How can a small protein cover a surface where greasy side chains lie among acidic ones, beside a strand edge with backbone groups free to hydrogen-bond? This site on the cell division protein FtsZ from Bifidobacterium longum poses that problem for a 71-residue minibinder. Structures and effects here are computed, not measured, each effect reflecting how a modelled interface is rated.

Target sequence: MDKQELQMAKKLNAGFRVLDDISDMNSYIHVDWSDIKAAMGGNDLAWSGAGQAEGTDGIVEAAKRAMASFSNDSLKMMNAVCISFACSAHEKLQKVTRAVDEIRACVQPDAMIVWGMMFDGQIDSGGEVTVIGFGRCSDSV

Starting binder: SSKSLLFVIFLLIFPEFGGEPILLKKKEQRKKVVEEGLDKVIKIAEKMGREKRVSYIKKNRKKIVELFLKI

Co-folded model of the target and the binder:
């Protein structure tokens, strides 16, 4: 299994664990599929990035690291972002909203932001942030 | 329930690309991304021994593809 397949297997295992373990950790805050459809609609490009960090403010640092994977040109083209947080169920909501604010600061002010949380009992502090951006080519005229 | 599965699938069909975008403008491009993503998910889930999840995805493949194509 190559390096990309191993990374995908880690994400797949985390995602299936959320689906399997609903009773285990009161497991997640859902994103409405209609919001995802709205984020994708009218756009013809997609980007994906992720960041991970541990520690007291690790979820905020993870968000910064996720956004650092995108070039400034890519960020300027994003009309919408979909954010997934994987963190402790005991994570303070205020820290998660700070992480959202860090992502919002990287994109244009009117970009659509949709976000959700998955709780993982293996995480004590911090976590992983996945960002999927949608946009249009800048020279679409 | 089914919305949660769609969100998990959504996250998994967009593997990390080091910042390069995926083209989604044409319906055929979207179909290719979704189908290739589902094939990768199935392949890896089979290697992990997650047979219930593999069976569910295979049974619902057409529905999943159609939902992504309507975007």
């Amino acid at each position: 299994m190559d390096k990309q397949e191993l990374q995908m297997a880690k994400k797949l295992n985390a995602g299936f664990r959320v689906l399997d373990d609903i009773s285990d950790m009161n497991s997640y805050i859902h994103v409405d599929w209609s919001d995802i459809k709205a984020a994708m609609g009218g756009n013809d490009l997609a980007w994906s990035g992720a960041g991970q960090a541990e520690g007291t403010d690790g979820i905020v640092e993870a968000a910064k690291r996720a956004m650092a994977s995108f070039s400034n040109d890519s960020l300027k083209m994003m009309n919408a972002v979909c954010i997934s947080f994987a963190c402790s169920a005991h994570e303070k909501l205020q820290k998660v909203t700070r992480a959202v604010d860090e992502i919002r600061a990287c994109v244009q002010p009117d970009a659509m932001i949709v976000w959700g949380m998955m709780f993982d009992g293996q995480i004590d502090s911090g976590g992983e942030v996945t960002v999927i951006g949608f946009g249009r080519c800048s020279d679409s005229v | 329930s089914s919305k949660s599965l769609l969100f998990v699938i959504f996250l998994l069909i967009f593997p990390e690309f080091g910042g390069e975008p995926i083209l989604l403008k044409k319906k055929e491009q979207r179909k290719k991304v979704v189908e290739e993503g589902l094939d990768k998910v199935i392949k890896i889930a089979e290697k992990m021994g997650r047979e219930k999840r593999v069976s569910y995805i295979k049974k619902n493949r057409k529905k999943i593809v159609e939902l992504f194509l309507k975007i």

Each variant is compared with its parent, the best design so far.

What does Leu6Arg do in the binder's first helix? Predicted stability is about the same, so the parent stays. Both side chains rest against target Trp33, suggesting that arginine's hydrocarbon stem can stand in for leucine.

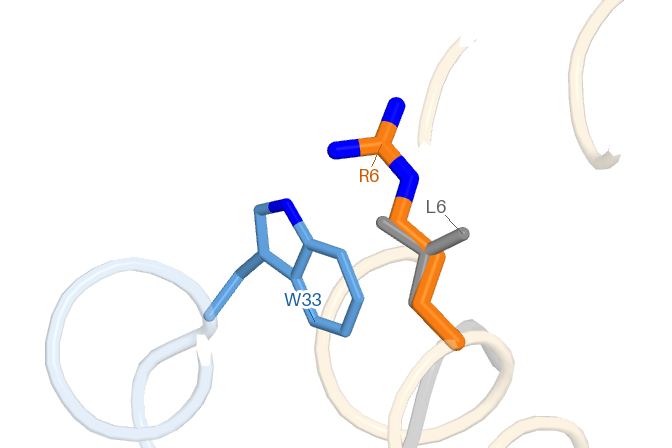
Leu6Arg beside target Trp33, with the old side chain gray, the new one orange and the target's residues blue. Dashes in these pictures mark polar contacts in a single prediction; the text goes by what most predictions agree on, which may be fewer bonds.

How does Ala45Ile fare in the second helix? It is predicted to destabilize the complex and is dropped. Alanine sits against target Phe16, whereas the variant cannot be placed reliably. A branched side chain may be too bulky for that spot.

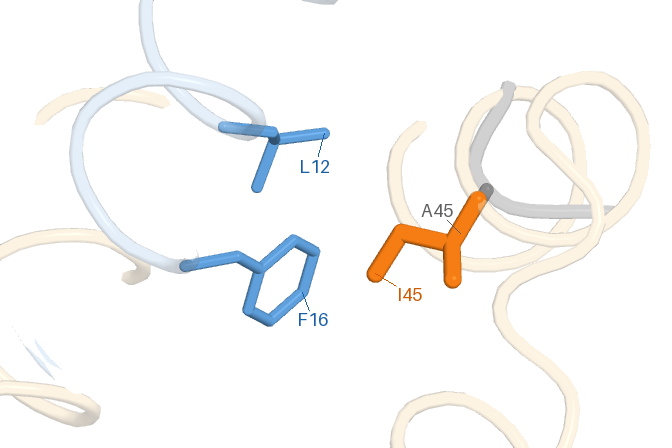
Ala45Ile with target Leu12 and Phe16.

What follows from Glu16Gly/Arg53Trp, in the first and third helices? Little change is expected, and neither is kept. Glycine gives up a salt bridge to target Lys11. Tryptophan retains arginine's contacts with target Phe16 and Leu19, adds Ser23, and replaces the salt bridge to Asp20 with a hydrogen bond. Gains and losses may cancel.

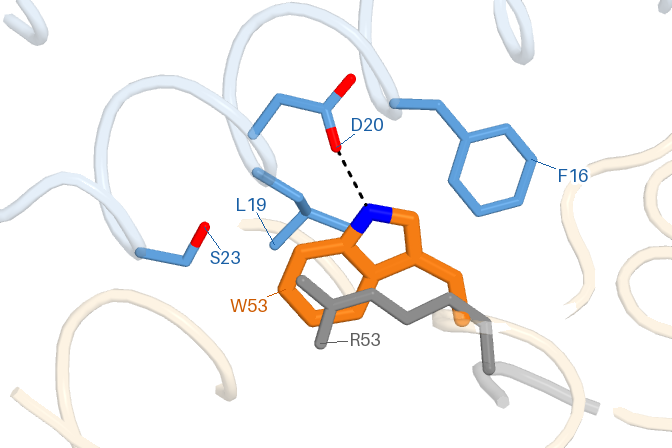
Arg53Trp with target Phe16, Leu19, Asp20 and Ser23.

Does Leu23Asn, in the loop after the first helix, matter? The prediction is essentially unchanged, and leucine stays. Either residue only grazes target Asp44 and Leu45, which probably makes its polarity unimportant.

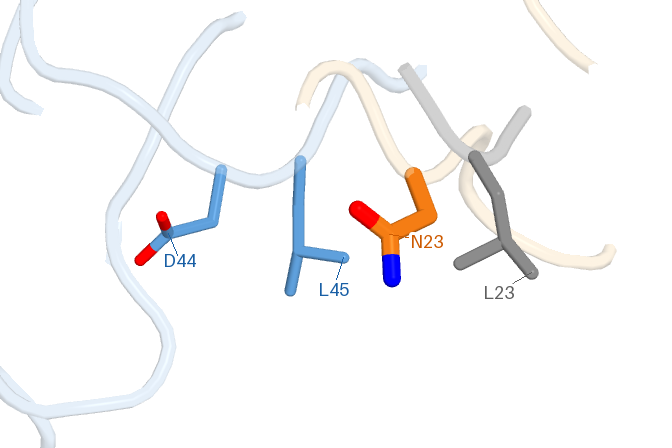
Leu23Asn near target Asp44 and Leu45.

What about Pro15Ala, near the end of the first helix? It is expected to help, and this variant becomes the parent. Both residues make scant contact, but binder Phe14 now reaches target Met40, while binder Gly19 loses a backbone hydrogen bond to target Trp47. Alanine restores the amide hydrogen that proline lacks, perhaps letting the helix settle better.

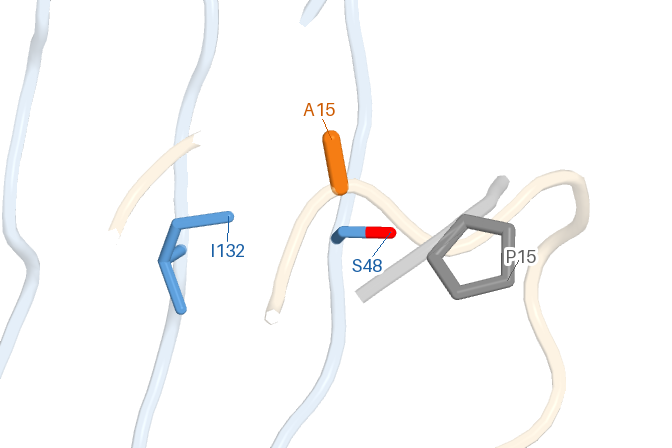
Pro15Ala with target Ser48 and Ile132.

How does the complex respond to two loop substitutions, Gly19Ile/Arg50Gly? They are predicted to destabilize it greatly and are discarded. In the parent, Gly19 brushes target Trp47 and Arg50 forms a salt bridge with target Asp20; the variant has no dependable placement. Losing the charge pair or crowding the glycine's loop could be responsible.

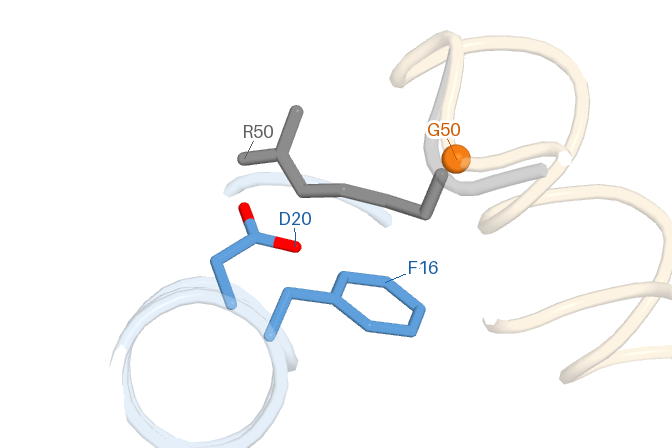
Arg50Gly, overlaid on the parent's pose, with target Phe16 and Asp20.

What happens with Leu67Pro in the third helix? The computed effect is negligible, so leucine remains. Both residues touch target Trp33. Proline usually disturbs helices, but it may cost little this close to the chain's end.

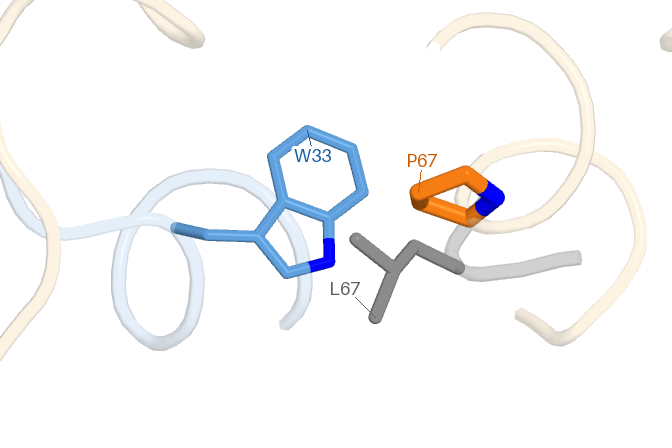
Leu67Pro beside target Trp33.

And Leu6Pro/Phe68Met, in the first and third helices? This pair is expected to hurt badly and is set aside. The parent's Leu6 lies at the fringe of target Trp33, and its Phe68 contacts target Trp33 and Met40. The variant's position is uncertain. Proline might distort the first helix, or methionine might fill the aromatic ring's space poorly.

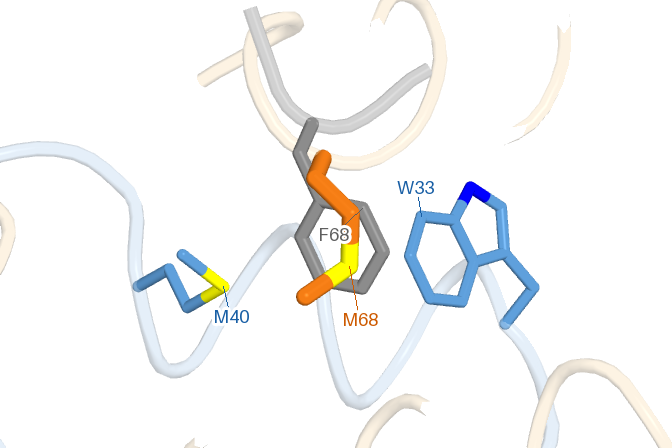
Phe68Met, overlaid on the parent's pose, with target Trp33 and Met40.

Where does Leu11Ile/Phe17Tyr lead? It is predicted to stabilize the complex, and both substitutions carry forward. In the first helix, isoleucine keeps leucine's contact with target Ser84 and adds Thr130 on the target's sheet. Binder loop residue 17 only skims target Ser48 with either ring. The contacts point toward isoleucine, but neither substitution is tested alone.

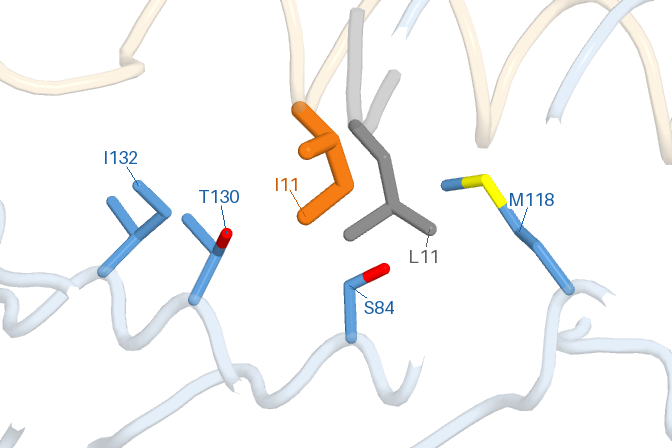
Leu11Ile with target Ser84, Met118, Thr130 and Ile132.

What is the effect of Phe7Met/Ile11Tyr, both in the first helix? It is expected to hurt, so the parent stands. Methionine keeps target Val31 but trades Ser84 and Gly116 for Trp33 and Ile36. Tyrosine spreads farther over the sheet and hydrogen-bonds to the backbone of target Ile83. However, binder Phe14 and Phe68 both lose target Met40, so local gains may come at the expense of the surrounding fit.

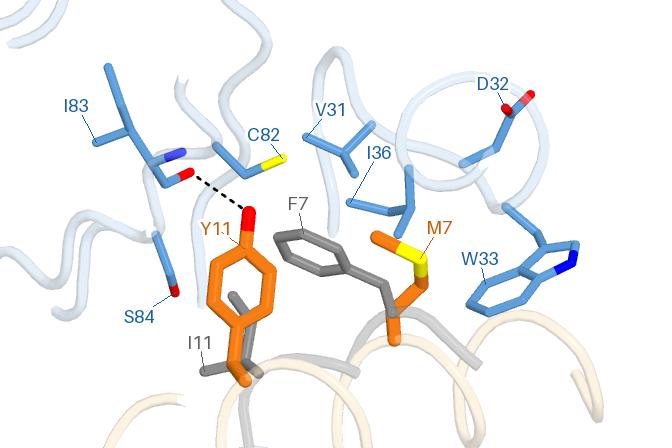
Phe7Met/Ile11Tyr with target residues including Val31, Trp33, Ile36, Ile83 and Ser84.

How does Glu16Ala, at the end of the first helix, compare? It is predicted to stabilize the complex greatly and gives the new parent. Glutamate hardly meets target Ser48, and alanine only brushes target Met8 and Leu12, so direct contact explains little. Elsewhere, binder Ser4, Leu5 and Val8 all gain target Ile22, while some other contacts lapse. A small, uncharged, helix-favoring residue may let the interface reseat. Glycine, which brings no gain alongside Arg53Trp, lacks that helical preference.

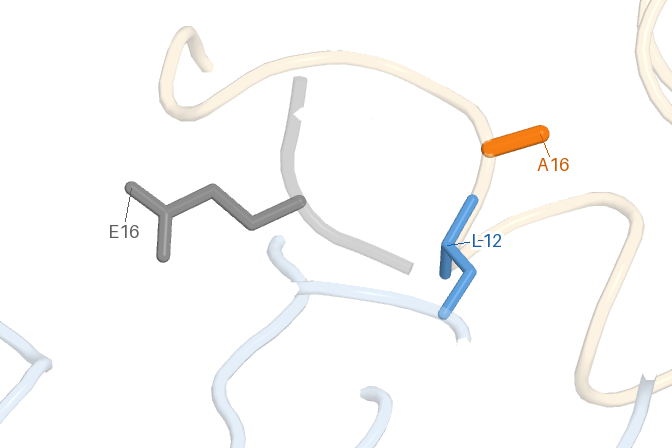
Glu16Ala near target Leu12, with the old binder overlaid on the new pose.

What does Leu67Glu do in the third helix? A large destabilization is predicted, and leucine is retained. Neither residue touches the target consistently here, so local contacts offer no explanation. Farther away, binder Ser4 and Arg53 lose hydrogen bonds to target Asp24 and Asp20, respectively. Since proline is tolerated in an earlier parent, the negative charge may be acting indirectly.

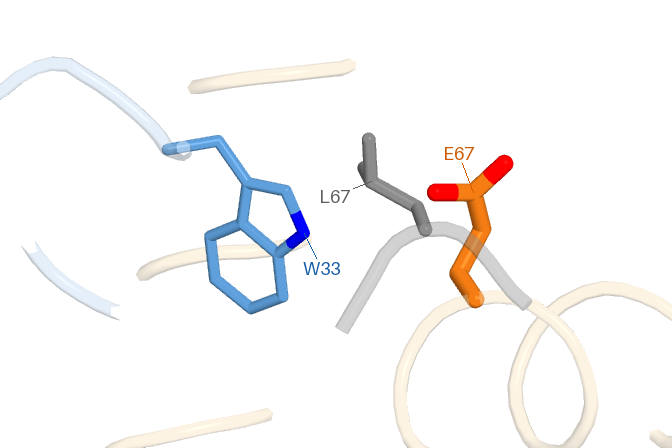
Leu67Glu with target Trp33.

How about Phe10Lys/Ala16Gln in the first helix? The pair is expected to hurt severely and is not kept. No trustworthy arrangement emerges for the variant, but the parent's Phe10 nestles among target Ile36, Met40 and Phe134, where burying a charge would probably be costly. Glutamine also replaces the favorable, lightly touching alanine, so either substitution could contribute.

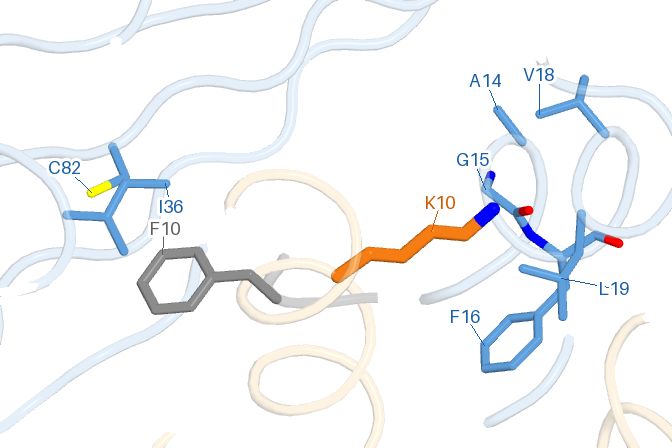
Phe10Lys, overlaid on the parent's pose, with target residues including Phe16, Leu19, Ile36 and Cys82.

What comes of Phe14Gly/Arg53Leu, in the first and third helices? Together they are predicted to destabilize the complex sharply, leaving the parent in place. Glycine removes a ring that covers target Met40, Ala46, Ile132 and Phe134. Leucine touches target Phe16 and Leu19 but loses arginine's hydrogen bonds to Asp20 and Ile22. The uncovered hydrophobic patch is a plausible cause, though the two effects are not separated.

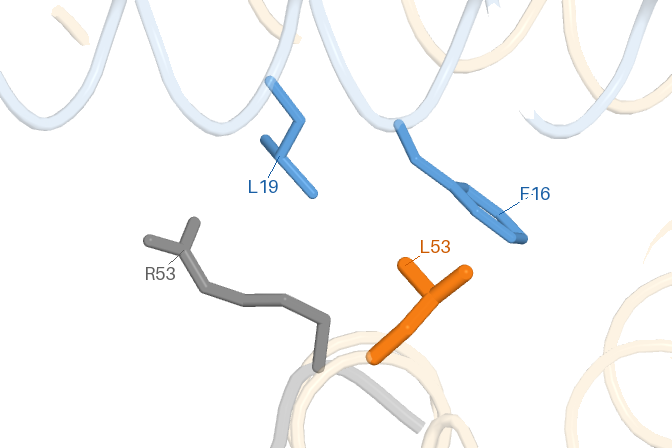
Arg53Leu with target Phe16 and Leu19, the old binder overlaid on the new pose.

What if Arg50Glu reverses a charge in the loop before the third helix? This is expected to hurt considerably, and arginine stays. Arginine hydrogen-bonds to the backbone of target Phe16 and lies against Arg17 and Asp20. Glutamate loses these contacts and puts a negative charge near that aspartate, probably adding repulsion. The Gly19Ile/Arg50Gly result also fits a role for this arginine.

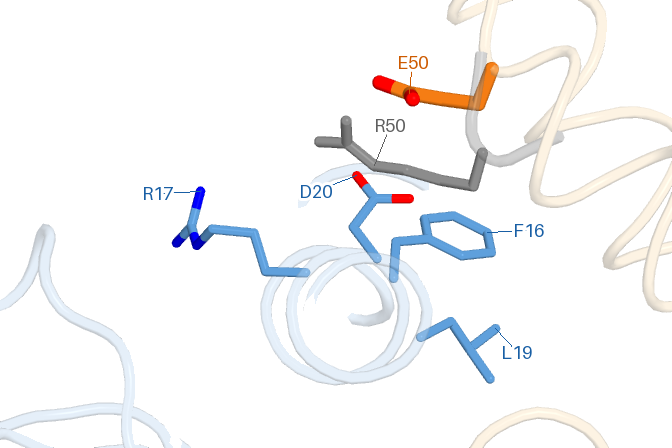
Arg50Glu with target Phe16, Arg17, Leu19 and Asp20.

Does Leu6Met in the first helix shift the balance? It is predicted to make no appreciable difference, and the parent is kept. Methionine leans on target Trp33 as leucine and arginine do, suggesting that several hydrocarbon shapes serve here.

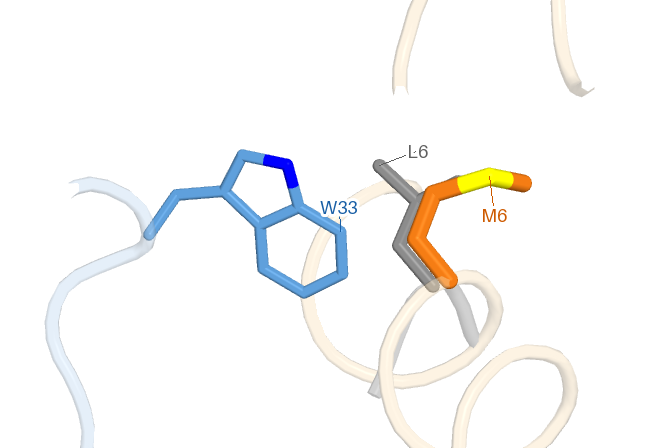
Leu6Met beside target Trp33.

The best design carries Leu11Ile/Pro15Ala/Glu16Ala/Phe17Tyr. Its interface is modelled with confidence, and its complex is predicted to be far more stable than the starting one.

Its sequence: SSKSLLFVIFILIFAAYGGEPILLKKKEQRKKVVEEGLDKVIKIAEKMGREKRVSYIKKNRKKIVELFLKI

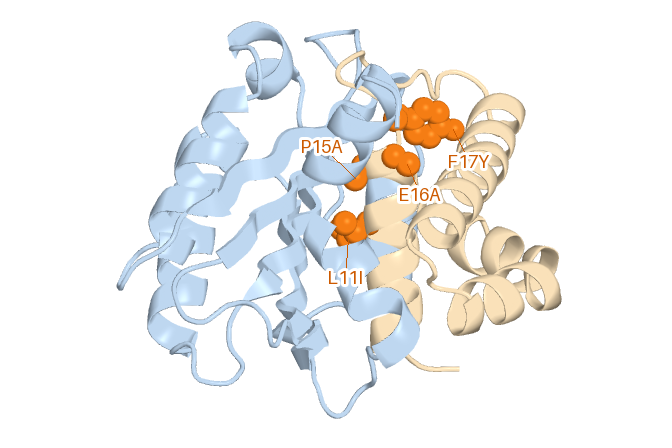
The whole final complex, with the target pale blue, the binder pale orange and the side chains of Leu11Ile/Pro15Ala/Glu16Ala/Phe17Tyr as orange spheres.

The predictions favor a first helix that presents a hydrophobic face to the target. Binder Phe7 meets target Ile29 and Val31, binder Ile11 fits against target Cys82, Ser84 and Thr130, and binder Phe10 and Phe14 cover the patch around target Met40 and Phe134. Alanine suits binder positions 15 and 16, while positions 6 and 23 tolerate some variety.

Polar contacts border this core. Binder Ile22 and Leu24 pair their backbones with target Ala46 and Asp44, and binder Ser4 hydrogen-bonds to target Asp24 and Ser27. Near target Asp20, the predictions favor arginine at binder position 50, and perhaps a hydrogen-bond donor at 53. They disfavor extra bulk at binder position 45 and glutamate at 50 or 67. On the less certain evidence of paired substitutions, they also argue against proline early in the first helix and against charging, stripping or reshaping its hydrophobic face.